User: A tryptophan on a strand marks the site I'm looking at on ribosomal protein S18-alanine N-acetyltransferase from Cyanobacteriota. How does this 65-residue minibinder meet it?

Target: MADVPALVELDRRSLGGLWSAAGYCREIDSPNSCLRVLNHRSQADRLEPSTATIEAIDRLGLGCYWAILDEAHITVLGIDPRYQRRGLGRWLLIQLLEEACQRGLTRATLEVRPSNPVALHLYQSFGFEVLGHRKRYYPDGEDALILWQNSLKTTTFQENLSHRRTAAAAQLAQQGWQIVGQKDVANRT

Starting binder: SKKLKAFLEIIAERIDALDVSKKEQKEYKKQIKEAKSPEEKAELVEEFFPDGEGQLYIFLIFRYY

Folding the sequences together gives this model.
């Protein structure tokens, strides 16, 4: 079970304080939401097992989409600043897109800042295309680019996504990461 | 539009999770349904969901309207 206060703190560090505790409770309970949290366990193996305290769990990132008709609208994809640029955002995106495919959704969409070329390139590498924009979408007045991936149901996309999952897992393992994150809480209902 | 209608139904489900009376939940859903413009719906959503969650709902209203 996700610890909601920890999610709020991660949100503050990663997204600038987008959602409240009540907002996260609604996301966890909502059937139209897919919420994924990336966890990192502290190295407790240096403690004797019989005297070990409860392992500290760091929340490294979170991702969420809303299912609206046949679309996955990715609303959040954020990684703790201390762990950015290590492939964790790519891993979360894969988790969201795989769940969207399993849910039978046909396309995905999101908004990104033009001033964030890392995120833009990440999405484009998954076949998202810039197909629109919104003026002054962000609080500081920056426009948003509107991206679409329209091919979630194609076998080509799904096979490519499977290959990307395998490569991403190998790359994270090479960096010493263990993938221990679990399925979203939203699908319990 | 179909997307807007589907999205407004999601907002209605989120209203059912607000910590207010069931009478208030029904009234909020009625107000949003009867509002005639995206601006009016957005003002109601901002009132009912005053954090960043509400801002996302507002952006999607305008995107689908």
């Amino acid at each position: 079970m996700a610890d909601v206060p920890a999610l709020v703190e991660l949100d503050r560090r990663s997204l600038g304080g987008l959602w409240s505790a009540a907002g996260y409770c609604r996301e966890i309970d909502s059937p139209n939401s897919c919420l994924r949290v990336l966890n990192h366990r502290s190295q407790a193996d240096r403690l004797e097992p019989s005297t070990a305290t409860i392992e500290a769990i760091d929340r490294l990132g979170l991702g969420c989409y809303w299912a609206i008709l046949d679309e996955a609208h990715i609303t959040v994809l954020g990684i703790d600043p201390r762990y950015q640029r290590r492939g964790l955002g790519r891993w979360l995106l894969i988790q969201l897109l795989e769940e969207a495919c399993q849910r039978g959704l046909t396309r995905a969409t999101l908004e990104v800042r033009p001033s964030n070329p890392v995120a833009l390139h990440l999405y484009q590498s998954f076949g998202f295309e810039v197909l629109g924009h919104r003026k002054r979408y962000y609080p500081d007045g920056e426009d948003a680019l509107i991206l679409w991936q329209n091919s979630l149901k194609t076998t080509t996309f799904q096979e490519n996504l499977s290959h990307r999952r395998t490569a991403a897992a190998a790359q994270l393992a090479q960096q010493g990461w263990q993938i221990v994150g679990q399925k979203d809480v939203a699908n319990r209902t | 539009s179909k997307k807007l209608k589907a999205f407004l139904e999601i907002i209605a489900e989120r209203i059912d999770a607000l910590d207010v009376s069931k009478k208030e939940q029904k009234e909020y859903k009625k107000q949003i349904k009867e509002a005639k413009s995206p601006e009016e719906k957005a003002e109601l959503v901002e009132e009912f969901f005053p954090d960043g969650e509400g801002q996302l709902y507002i952006f999607l209203i305008f995107r689908y309207y």

Reply: All structures and outcomes here come from computational predictions of the interface, not from measurements. That tryptophan is target W66, and binder F7, L56, Y57 and L60 rest against it. Nearby, binder R14 and E53 form salt bridges with target E27 and R26, respectively. Each round mutates the template, the best binder so far.

User: What do K3R, E53Q and Q55R do?

Reply: They are predicted to leave binding about the same, so none is kept. Q53 trades the salt bridge for hydrogen bonds to target R26, E27 and the G23 backbone. R3 preserves a salt bridge to target E71, and R55 only grazes target P139.

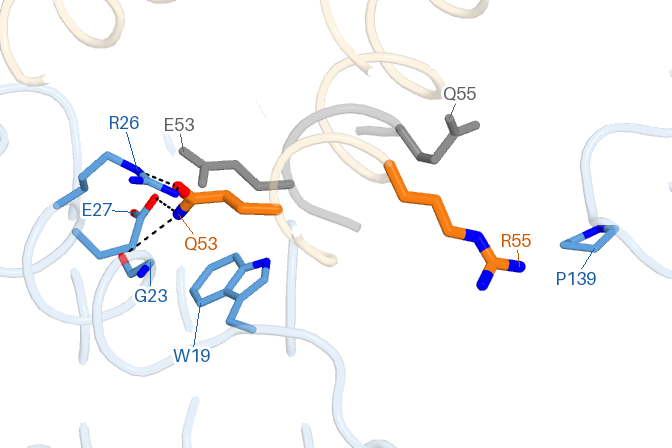
E53Q and Q55R, with old side chains gray, new ones orange, and target W19, G23, R26, E27 and P139 blue. Dashes in these pictures mark polar contacts in a single prediction; the text follows the consensus of the predictions, so the two can differ.

User: And K2E, R14M and E53Q?

Reply: This variant is predicted to bind far worse. Methionine in helix 1 loses arginine's salt bridge to target E27 and hydrogen bonds to S30 and N32. Position 2 is peripheral and Q53 repeats its previous contacts, making R14M the likeliest cause.

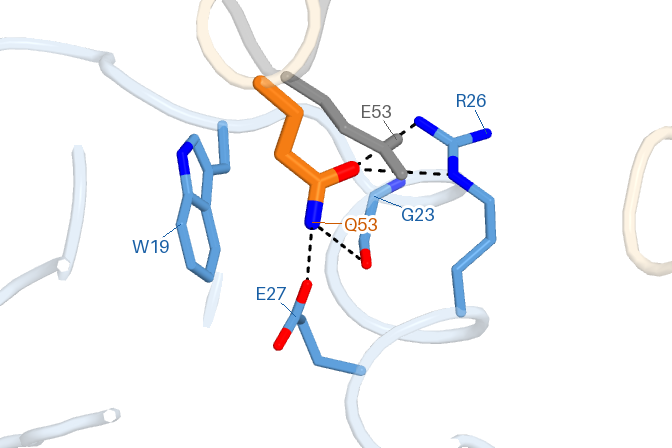
E53Q beside target W19, G23, R26 and E27.

User: What about E53Q with L56Q?

Reply: The pair is predicted to boost binding greatly and becomes the template. In helix 4, L56 offers only nonpolar contact, whereas Q56 hydrogen-bonds to target W19 and the T75 backbone while still touching W66. Q53 again bonds to target G23, R26 and E27. Amides seem to suit the polar groups around these tryptophans, though neither mutation is tested alone.

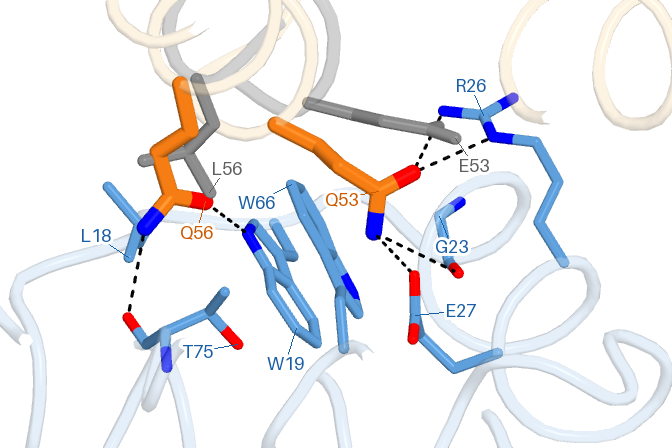
E53Q and L56Q among target W19, G23, R26, E27, W66 and T75.

User: How do F49P and F62W fare?

Reply: They are predicted to be very harmful, and the binder has no reliable placement. Proline may disturb the loop where F49 leans on target R26, or tryptophan may be too bulky near target R134, but both are guesses.

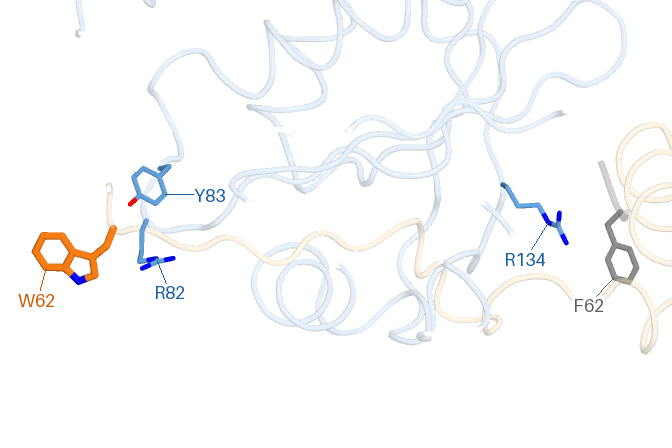
F62W laid onto the earlier pose, with target R82, Y83 and R134.

User: K5E, F59N and F62H?

Reply: Predicted binding hardly moves, and the template stays. N59 keeps phenylalanine's contact with target Y137 but loses E111 and R134, apparently at little cost. Positions 5 and 62 have little or no contact either way.

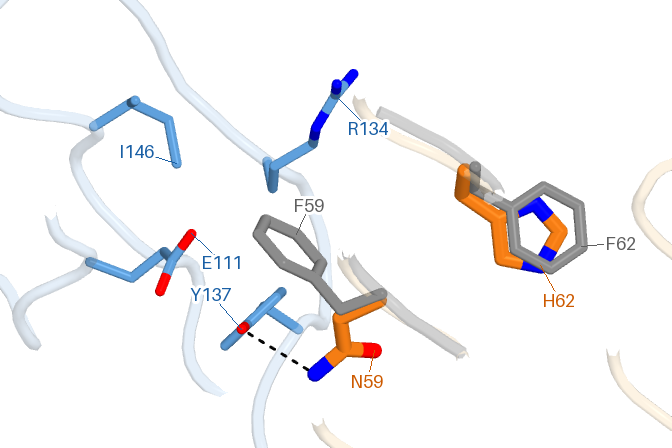
F59N and F62H near target E111, R134, Y137 and I146.

User: What happens with K3R, I10F and Q55R?

Reply: The design is predicted to bind better, and all three enter the template. I10 touches target N32, while the larger F10 also reaches W66 and I68. R3 retains the salt bridge to target E71, and R55 stays marginal. The ring's added packing is a plausible explanation, although this round doesn't isolate it.

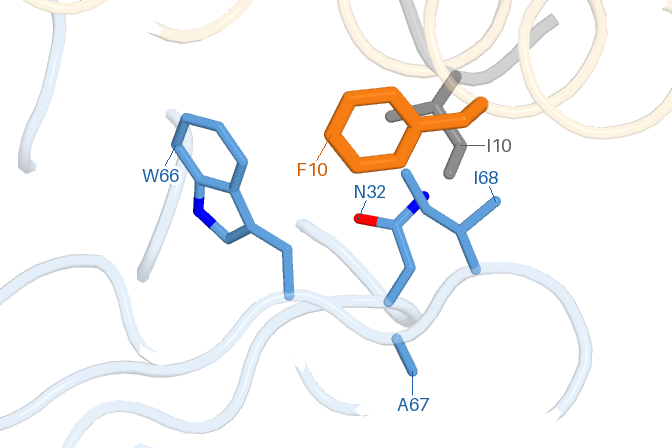
I10F with target N32, W66, A67 and I68.

User: And F59H with F62H?

Reply: These are predicted to be harmless, with no gain to carry forward. H59 gives up some of phenylalanine's packing but hydrogen-bonds to target E111, and H62 picks up target R134. The changes may offset each other.

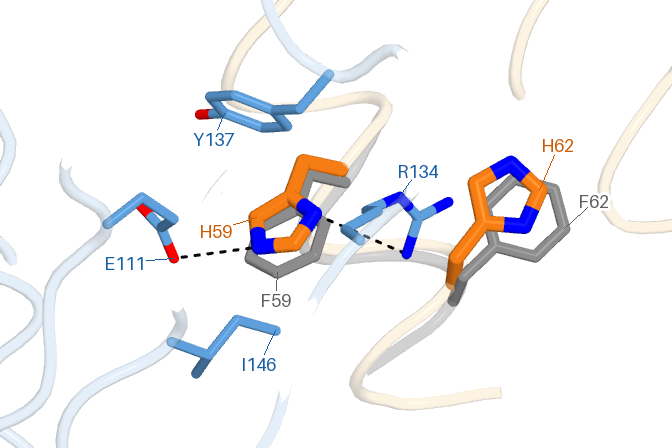
F59H and F62H beside target E111, R134, Y137 and I146.

User: Suppose A17G joins F59H and F62H?

Reply: Binding is again predicted to match the template, which stands. Both histidines now hydrogen-bond to target R134, while glycine loses most of alanine's contact with target R26. Extra hydrogen bonds need not mean a better design.

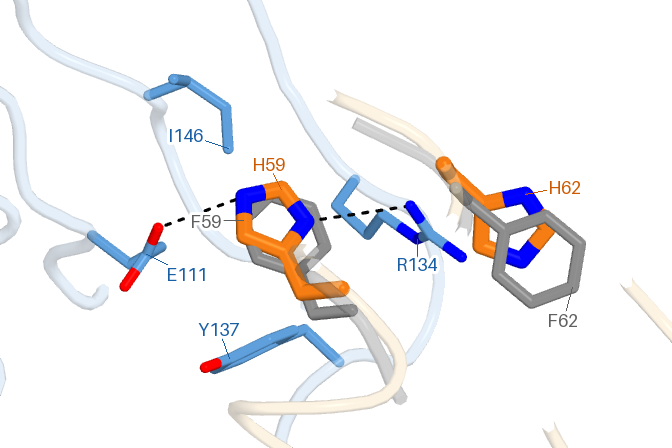
F59H and F62H with target E111, R134, Y137 and I146.

User: F7L and F59H?

Reply: The predicted effect is neutral, so neither is adopted. Either side chain at position 7 only brushes target I68, and H59 retains just Y137 among phenylalanine's target partners. Both positions look tolerant.

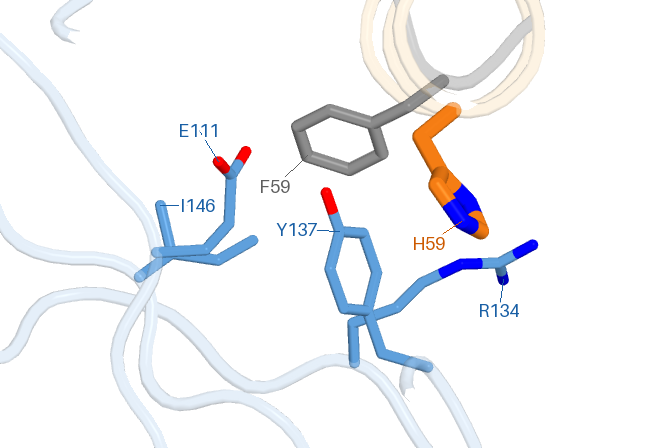
F59H near target E111, R134, Y137 and I146.

User: What comes of R14M, Y57E and Y64I?

Reply: They are predicted to diminish binding sharply, leaving no trustworthy pose. In the template, R14 pairs with target E27, Y57 lies against W66, and Y64 hydrogen-bonds to target E71 and H73. Disturbing all these together may be too much, but the blame can't be divided.

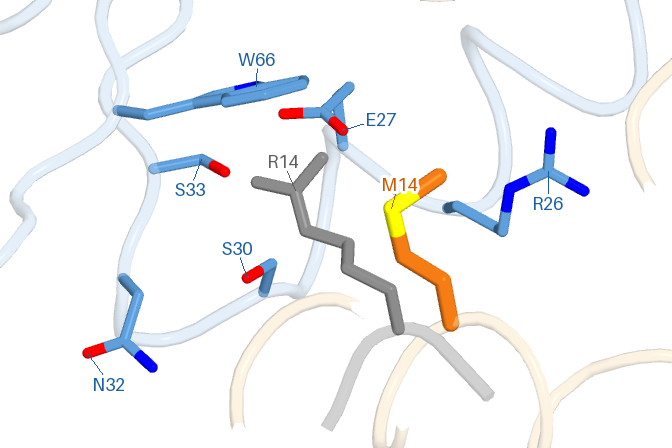
R14M with target R26, E27, S30, N32 and W66.

User: How about A17Y, Q53I and Y57S?

Reply: Much worse binding is predicted. I53 occupies glutamine's place but cannot make its hydrogen bonds to target G23, R26 and E27. Small S57 scarcely reaches target W66. These losses presumably outweigh Y17's new contacts with target D29 and S30.

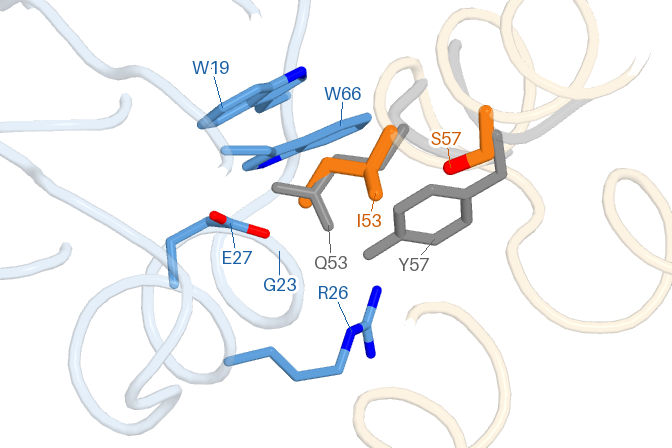
Q53I and Y57S among target W19, G23, R26, E27 and W66.

User: F10P, R14N and Q53T?

Reply: This set is predicted to be severely harmful, with a pose too uncertain to read. All three original residues touch target W66. Proline probably disrupts helix 1, and the shorter asparagine and threonine may fall short of target E27.

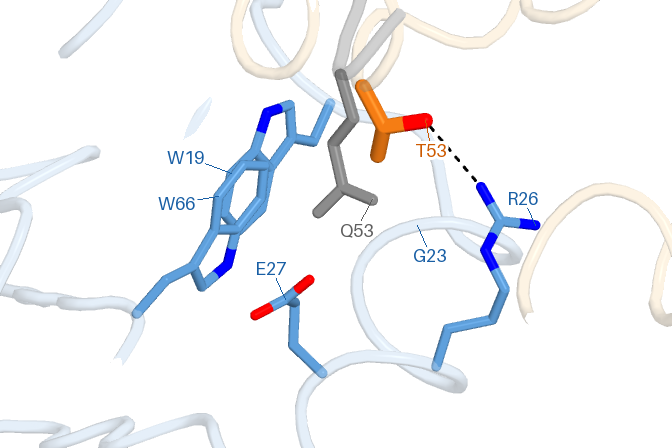
Q53T with target W19, G23, R26, E27 and W66.

User: What does R14M do alongside F59H?

Reply: The pair is predicted to diminish binding. M14 rests on target R26 but gives up E27, N32 and W66, while H59 gains hydrogen bonds to target R134 and Y137. Since other rounds tolerate F59H, suspicion falls on losing the arginine.

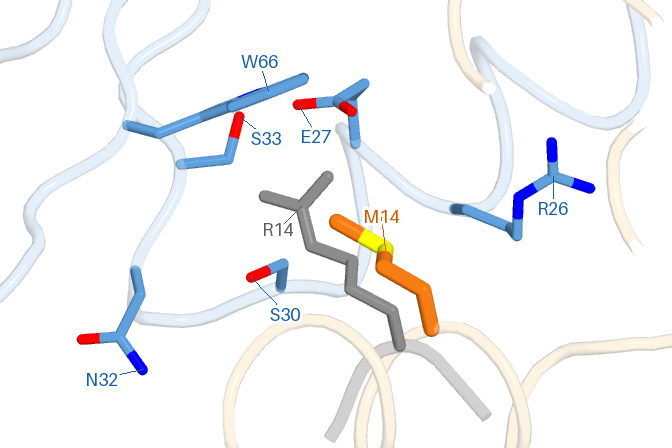
R14M beside target R26, E27, S30, N32 and W66.

User: And R14E, F62W and R63L?

Reply: That design is predicted to bind worse. E14 hydrogen-bonds to target S30 but puts a negative charge beside E27, likely turning attraction into repulsion. L63 loses the salt bridge to target E111, and W62's new contact with target R134 apparently doesn't compensate.

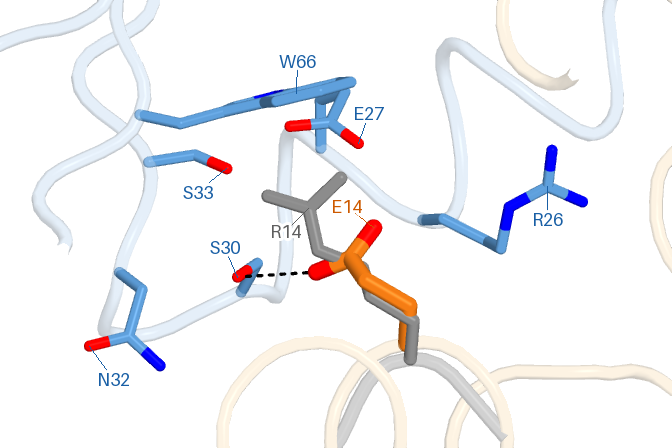
R14E near target R26, E27, S30, N32 and W66.

User: What about I32L, Y57M and R63Q?

Reply: They are predicted to be harmless, and the template is unchanged. M57 covers target W66 as tyrosine does, and binder position 32 makes no lasting contact. Q63 loses arginine's bonds to target E111 and H73, suggesting that this salt bridge is dispensable.

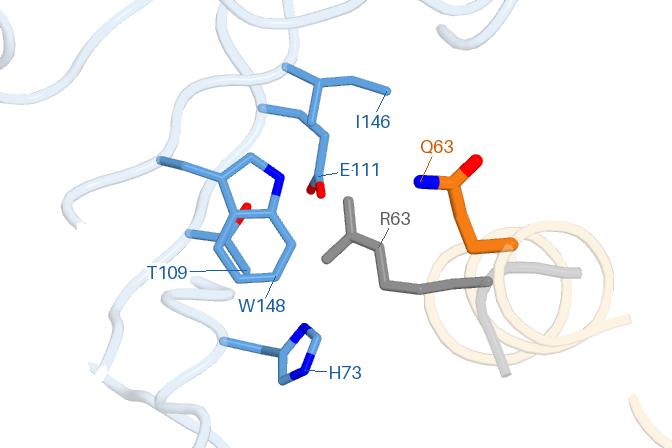
R63Q with target H73, T109, E111, I146 and W148.

User: E13V, L60Y and Y64R?

Reply: A large drop in binding is predicted. R64 abandons tyrosine's contacts with target I68, L69, E71 and H73. Y60 loses leucine's contact with target W66, and V13 loses a hydrogen bond to target S30. Any of these could contribute.

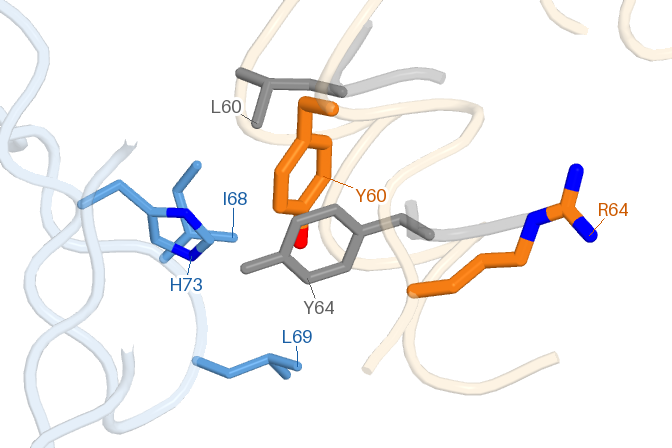
Y64R and L60Y near target I68, L69 and H73, with the old binder laid onto the new pose.

User: And R14M with P38A?

Reply: These mutations are predicted to be harmful. Position 38, in helix 3, has no stable target contact before or after. M14 again exchanges target E27, N32 and W66 for R26, which points once more to the arginine.

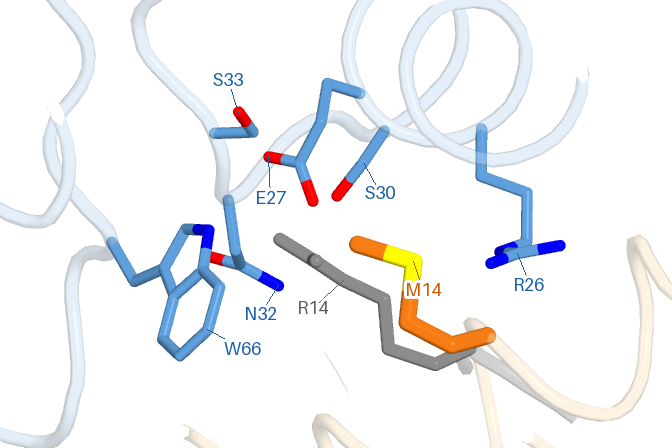
R14M among target R26, E27, S30, N32 and W66.

User: Which design comes out best?

Reply: The template carrying K3R, I10F, E53Q, Q55R and L56Q. It is predicted to bind far better than the start, with a confidently modelled interface.

Final binder: SKRLKAFLEFIAERIDALDVSKKEQKEYKKQIKEAKSPEEKAELVEEFFPDGQGRQYIFLIFRYY

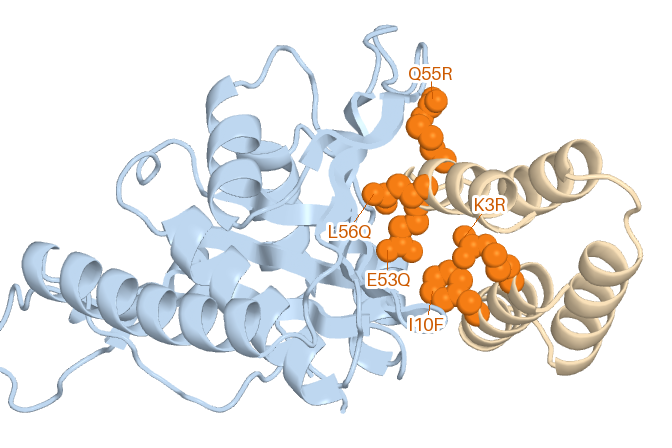
The final complex, with the target pale blue, the binder pale orange, and side chains that differ from the start as orange spheres.

User: So what does this target want from a binder?

Reply: The predictions favor nonpolar cover over target W66 and I68, bordered by well-placed polar groups. The cover comes from binder F10, L60 and Y64, plus tyrosine or methionine at 57. Among the polar residues, binder R14 has the strongest case: it pairs with target E27, and every variant replacing it is predicted to bind worse. Glutamines at binder 53 and 56 are favored together, probably because they both pack and hydrogen-bond around target W19.

Binder positions 7, 59 and 63 look more forgiving, and histidine at 62 brings no predicted gain. The predictions disfavor losing the positive charge at 14. More tentatively, since the mutations come in groups, they also disfavor isoleucine or threonine at 53, small or acidic residues at 57, replacing L60 or Y64, and proline at 10 or 49.